Student: How does a small binder cover a site where oily side chains on helices lie among polar groups, next to a loop bearing aromatic rings? The target is a DUF2634 domain-containing protein from Bacillota.

Target sequence: MIDYKIESGDLVRKGLRDLQMVEGIGSKKQSMLIRLIVERGSFIYDEGLGSRLKLLYREKPSRVPAMADVYVREALEPEEDILIERVEVQWLDKKKILILVYFTWSEIQDRLEVII

Starting 88-residue minibinder: MKPELKLEKIREEGDRVILLLNEDGVKISITMDKDGEILEASSEEPIAASGYIMSDDTRAIILVTPRAVYIILVALPEKEFFVQVINQ

The two are predicted to dock like this:
Amino acid sequence: MIDYKIESGDLVRKGLRDLQMVEGIGSKKQSMLIRLIVERGSFIYDEGLGSRLKLLYREKPSRVPAMADVYVREALEPEEDILIERVEVQWLDKKKILILVYFTWSEIQDRLEVII
Amino acid sequence: MKPELKLEKIREEGDRVILLLNEDGVKISITMDKDGEILEASSEEPIAASGYIMSDDTRAIILVTPRAVYIILVALPEKEFFVQVINQ
């Protein structure tokens, strides 16, 4: 079994076998990733699915950490079996936003990274 | 050029839903049961698909092809479809 670091907004295609072996916490992380990447409101049959994380690019820099926390918790609210510990924000060299979500699932602590 | 994934047809056979998709001329078939589990994913090229329950009426499929990764949202029972490309 191969553990993966999931890279958001740009899922790394390293072979089809790797995707098929995502189980347990990896599957949970992919469910969470879907909710963070899909733009909230874009799917009219379930308008609450997805996140407003793209709005961070229009937000004042000083408010970005607070709004990221709000938008992540909003998007992940339906994931009832996780506890979100904290949300961190990093700006990458090319002015992309990296969101780090620290969470606990079934007593396992882990981190999900998403580039928006 | 970004690849484009289009829905050609959704077919219901018993308690299964079959999605017939086209990625820039390449045909892809995905069969999903009523619980959102992927029973079959086939193409003339290597592909992988996994399914997720997002809500009572919403399923998601992550589809990997040689060109891109897609998130496919499926509304049940409406049998409506939405695609978001993650990367290429």
């Amino acid at each position: 079994m191969i553990d993966y670091k999931i890279e958001s907004g740009d899922l790394v295609r390293k072979g089809l076998r790797d995707l098929q072996m995502v189980e347990g916490i990896g599957s949970k992380k992919q469910s969470m990733l879907i909710r963070l990447i899909v733009e909230r409101g874009s799917f009219i049959y379930d308008e609450g699915l997805g996140s407003r994380l793209k709005l961070l690019y229009r937000e004042k820099p000083s408010r970005v950490p607070a709004m990221a926390d709000v938008y992540v918790r909003e998007a992940l609210e339906p994931e009832e079996d996780i506890l979100i510990e904290r949300v961190e924000v990093q700006w990458l060299d090319k002015k992309k936003i990296l969101i780090l979500v620290y969470f606990t699932w079934s007593e396992i602590q882990d981190r999900l990274e998403v580039i928006i | 050029m970004k690849p484009e994934l289009k829905l050609e047809k959704i077919r219901e056979e018993g308690d299964r839903v079959i999605l017939l998709l086209n990625e820039d001329g390449v045909k892809i078939s995905i069969t999903m049961d009523k619980d959102g589990e992927i029973l079959e994913a086939s193409s003339e090229e290597p592909i992988a698909a996994s399914g997720y329950i997002m809500s009572d009426d919403t399923r998601a499929i992550i589809l990997v092809t040689p060109r891109a990764v897609y998130i496919i949202l499926v509304a049940l029972p409406e049998k409506e479809f939405f695609v978001q490309v993650i990367n290429q």

Tutor: It has to bury nonpolar surface while leaving polar groups with partners or water. This binder lays its strands across target I34, I37 and V38, reaches F43 and Y45 in the target's loop, and hydrogen-bonds to target residues including Q30 and D46. Every structure and binding outcome here is computed rather than measured.

Student: What does P66E/I71W in the binder do to binding?

Tutor: A large predicted decline, with no reliable bound arrangement. Binder P66 has no lasting contact, whereas I71 nestles against target I34, I37 and V38. Tryptophan may be too bulky there, though losing the loop proline could also matter. The start remains the running best.

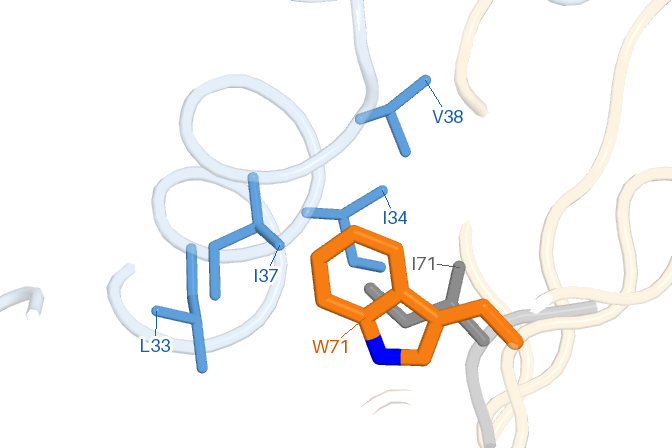
Binder edit I71W beside target L33, I34, I37 and V38, with the old side chain gray, the new one orange and target residues blue. Dashes in these pictures mark polar contacts in a single prediction; the description keeps to bonds found in a majority of the models.

Student: What happens if we go with Y52H/F82Q?

Tutor: Predicted binding improves. On its strand, binder H52 keeps tyrosine's contacts with target Q30 and I34, including the Q30 hydrogen bond, while also touching S27 and hydrogen-bonding to S31. Binder Q82 still meets target F43. Binder S50 gains a hydrogen bond to target Q30, and binder Q84 loses its bond to the target I37 backbone. Histidine's compact polar ring plausibly suits this polar patch, but neither edit is isolated. Both carry forward into the running best.

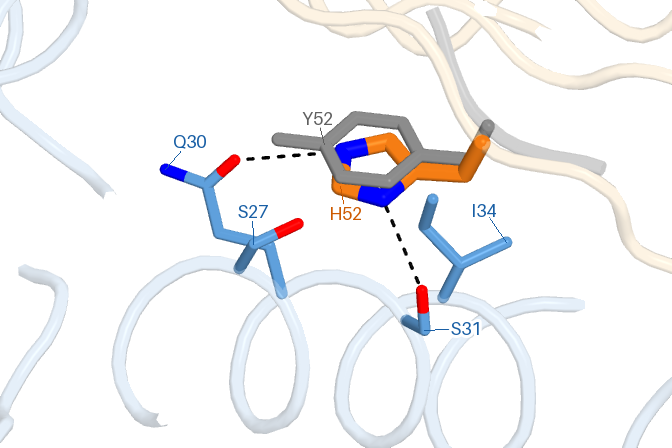
Binder edit Y52H with target S27, Q30, S31 and I34.

Student: Can you tell me whether A48W/M54W improves affinity?

Tutor: No, predicted affinity drops. Binder W48 keeps target L16 and Q20 but loses L19. In the binder's loop, W54 still covers target I34, R35 and L49 and adds S31, yet its backbone no longer hydrogen-bonds to R35. The binder shifts, and its S55 and T58 lose their hydrogen bonds to target D46. The large rings may dislodge it, despite new contacts elsewhere.

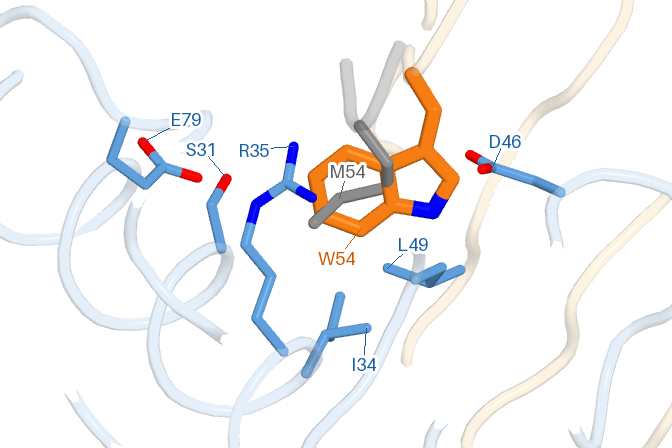
Binder edit M54W with target S31, I34, R35, D46 and L49.

Student: Briefly, what is the consequence of A75L/Q82V?

Tutor: A steep decline in modelled binding. Binder A75 and Q82, on neighboring strands, both rest against target F43. In the shifted complex, L75 retains only target Y45 and V82 merely grazes F43, while binder E78 loses target Y45. Adding hydrophobic groups apparently spoils the fit against these rings.

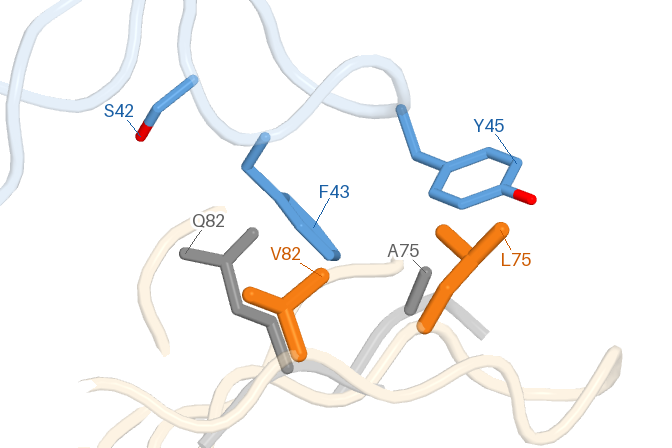
Binder edits A75L/Q82V with target S42, F43 and Y45.

Student: What happens with M54F/A75V?

Tutor: Binding is predicted to get much weaker. Like tryptophan, binder F54 adds target S31 but loses the backbone hydrogen bond to R35, and the bonds to target D46 vanish again. Binder V75 keeps target F43 and Y45, although binder T58 loses F43. Flexible methionine may fit where rigid rings do not, but valine could share the blame.

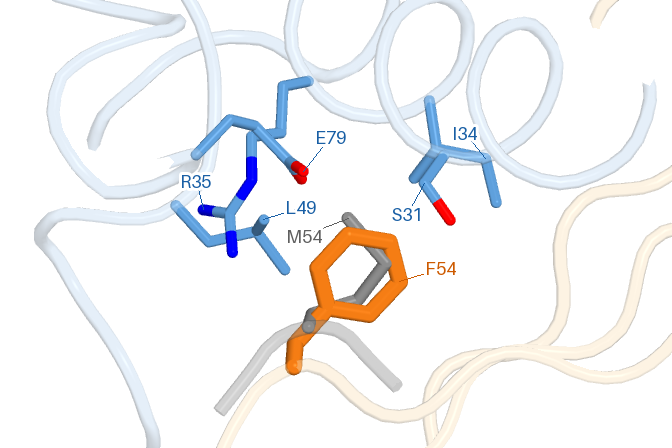
Binder edit M54F with target S31, I34, R35 and L49.

Student: Does A48Y/A75Y improve affinity?

Tutor: No, computed affinity falls. Binder A48 sits against target L16, L19 and Q20, whereas Y48 only brushes L19. Binder Y75 retains target F43 and Y45, but binder E78 loses its Y45 contact. Both alanines may be useful because they let the surfaces approach closely.

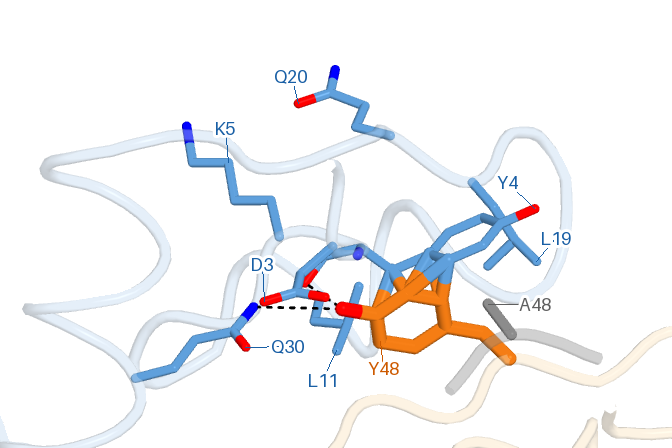
Binder edit A48Y with nearby target residues including Y4, L11, L19 and Q20.

Student: Sum up the effect of A49V/T58N.

Tutor: Essentially none on predicted binding, so the running best stays. Binder position 49 skims the target before and after. Binder N58 keeps target F43, but as the binder moves, both it and S55 lose their hydrogen bonds to target D46. Those bonds may be dispensable, or offset by gains such as binder Q82 bonding to the target S42 backbone.

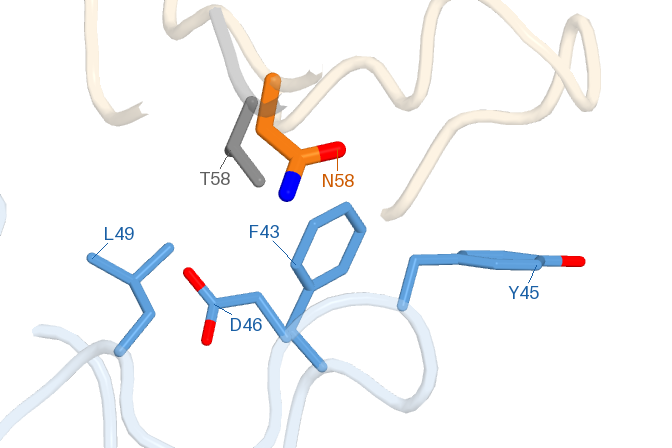
Binder edit T58N with target F43, Y45, D46 and L49.

Student: What if we choose L73Y/Q82Y?

Tutor: Predicted binding weakens greatly, and no dependable complex emerges. Binder L73 projects from its strand into a nonpolar cluster of target V38, F43 and L49, and binder Q82 also touches that F43. The tyrosines might crowd this area, but there are no trustworthy new contacts to check.

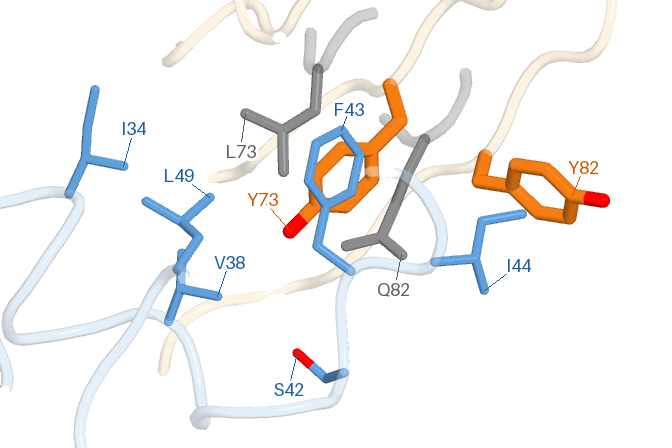
Binder edits L73Y/Q82Y with target residues including V38, S42, F43 and L49.

Student: Can you say whether S50K/E80K raises affinity?

Tutor: No, modelled affinity is steady. Binder position 50 trades its hydrogen bond to target Q30 for contact with L19, and binder K80 lies against target Y45 as glutamate does. Binder Q84 and I86 regain contact with target I37, perhaps balancing the loss. The variant is not kept.

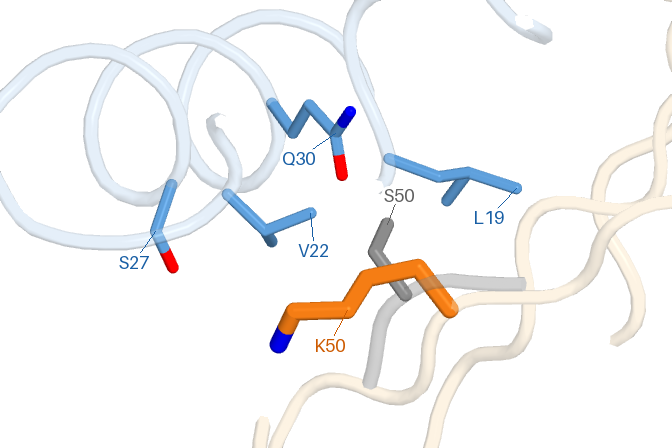
Binder edit S50K with target L19, V22, S27 and Q30.

Student: What does P77K/E80K bring?

Tutor: Improvement, as predicted against the running best, which now takes on both edits. Binder loop position 77 has no persistent contact either way, and K80 keeps target Y45. The binder resettles, its M54 reaching target S31 and its V64 exchanging target L19 for V12. These contacts do not clearly explain the gain. Loop flexibility or charge might contribute, but neither lysine is tested alone.

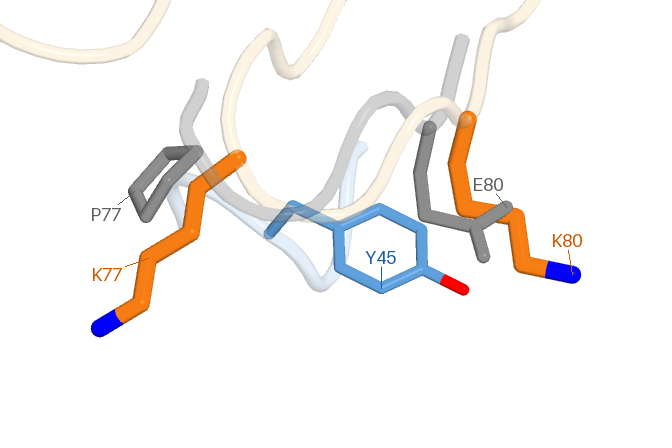
Binder edits P77K/E80K with target Y45.

Student: What happens to binding with I71Q/E78A?

Tutor: It is expected to weaken. Binder Q71 holds target I34 but gives up I37 and V38, while binder A78 still touches target Y45. Binder S50 and H52 also lose their hydrogen bonds to target Q30. A polar amide seems a poor substitute for isoleucine on this oily helix face, though the lost glutamate may count too.

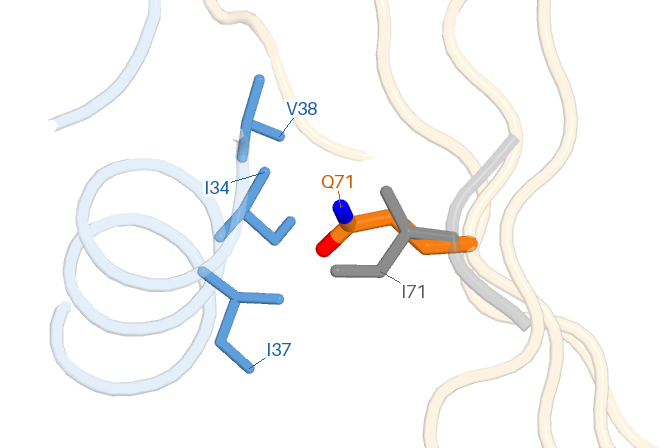
Binder edit I71Q with target I34, I37 and V38.

Student: Is affinity any higher with V64F/L73V?

Tutor: No, it is predicted to stay about level, and neither edit is kept. Binder F64 meets target V12 just as valine does. Binder V73 keeps target F43 and L49 but no longer reaches V38, and binder T58 loses target F43. A smaller aliphatic residue appears tolerable at 73, at least in this pairing.

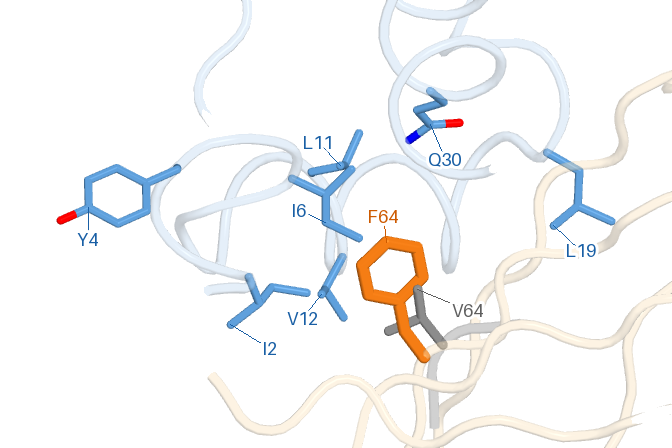
Binder edit V64F with target residues including Y4, L11, V12 and L19.

Student: Give me the short verdict on I47M/V69T.

Tutor: No appreciable change in computed binding. Binder I47, in a loop, only grazes target L16, and binder V69, on a strand, only grazes target Y4. The binder shifts and neither replacement holds a contact, suggesting that both positions are peripheral. The running best stands.

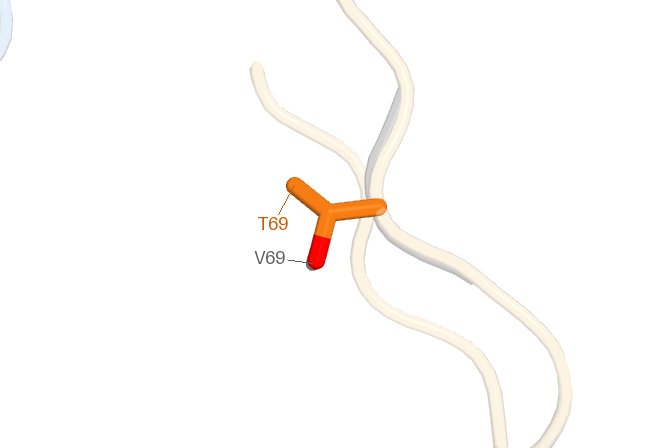
Binder edit V69T, with the old binder laid onto the new pose and no target residue near enough to draw.

Student: What happens if we take R67L/L73E?

Tutor: Predicted binding gets far weaker, with no credible placement on the target. Binder R67 is a loop residue without a stable contact, while L73 faces target V38, F43 and L49. Burying a carboxylate among those nonpolar groups would be costly, making L73E the likelier cause.

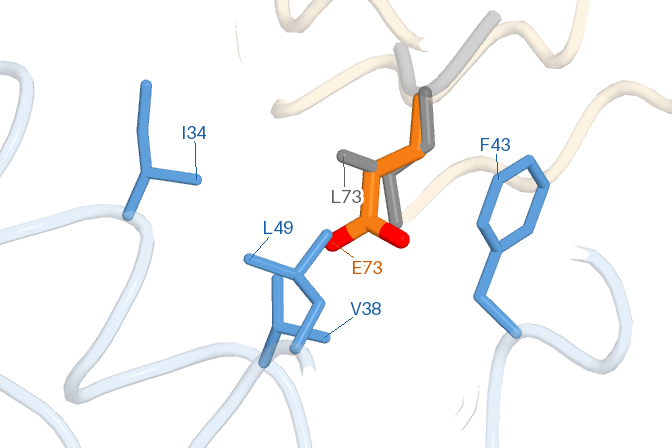
Binder edit L73E, laid onto the earlier design's pose, with target I34, V38, F43 and L49.

Student: Tell me whether L73Y/I86M improves affinity.

Tutor: No, modelled affinity drops sharply. Binder M86 preserves the contact with target I37. Binder Y73 touches target V38 and F43 but loses L49, and the binder moves, parting its V64 from target V12. Both variants containing Y73 fare badly, which suggests that the ring fits poorly in leucine's place.

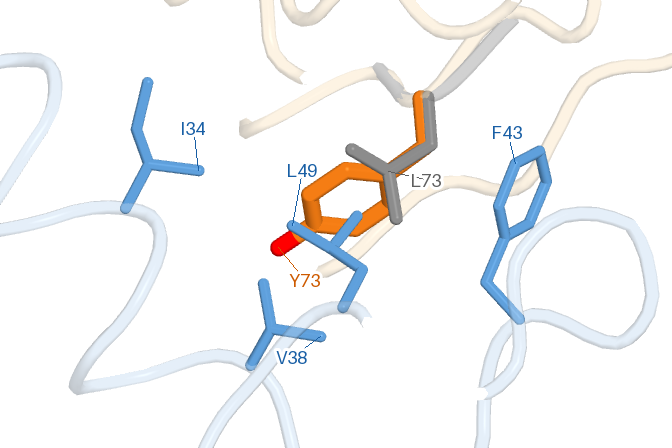
Binder edit L73Y with target I34, V38, F43 and L49.

Student: Describe the consequence of L73H/K80G briefly.

Tutor: A large predicted decline. Binder H73 keeps target V38 and F43 but loses L49, and binder G80 has no side chain to offer target Y45. Binder K77 and Q82 pick up that tyrosine in the shifted complex, but binder M54 loses target S31 and L49. A polar ring at 73 and a strand-loosening glycine could each do harm.

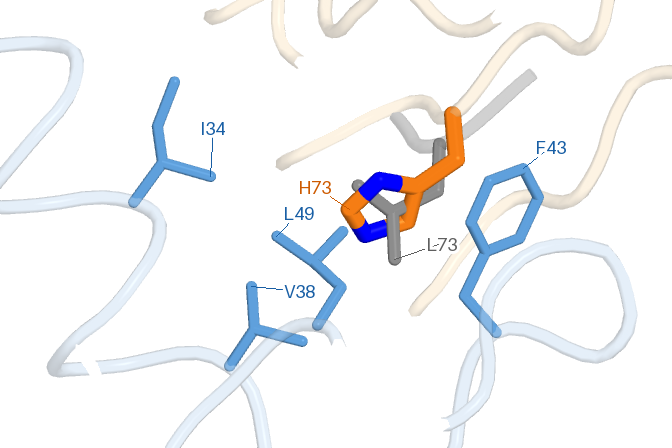
Binder edit L73H with target I34, V38, F43 and L49.

Student: What becomes of binding with I53V/A75I?

Tutor: It is predicted to be much weaker. Binder position 53 hardly reaches target R35 in either form. Binder I75 still meets target F43 and Y45, but binder T58 stops nestling against target D46, and binder E78 loses target Y45. The larger side chain may prop the target's loop away from these neighbors.

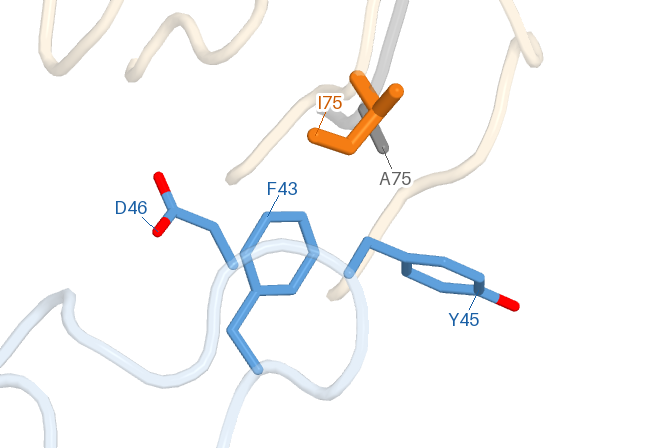
Binder edit A75I with target F43, Y45 and D46.

Student: Which design is best overall?

Tutor: The one carrying Y52H/P77K/E80K/F82Q. Its predicted binding is far better than the start's, and its interface is modelled with confidence.

Final sequence: MKPELKLEKIREEGDRVILLLNEDGVKISITMDKDGEILEASSEEPIAASGHIMSDDTRAIILVTPRAVYIILVALKEKKFQVQVINQ

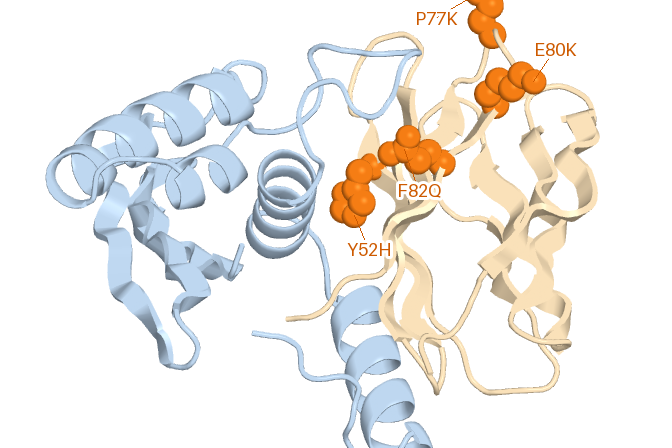
The whole final complex, with the target pale blue, the binder pale orange and side chains that differ from the start as orange spheres.

Student: So what does this target want from a binder?

Tutor: The predictions favor an aliphatic center: binder I71 on target I34, I37 and V38, binder L73 on target V38, F43 and L49, and flexible binder M54 alongside. At target Q30 and S31 they favor compact hydrogen-bonding partners, supplied by binder H52 with S50 nearby. Around target F43 and Y45 they favor a tiny binder A75 and polar Q82, with lysines at binder 77 and 80.

They disfavor tryptophan or glutamine at binder 71, rings or negative charge at 73, aromatics at 48 and 54, and every enlargement tried at 75. Because the edits come in pairs, these preferences are inferences, but they point toward a close aliphatic fit with polar edges and away from added bulk at the center.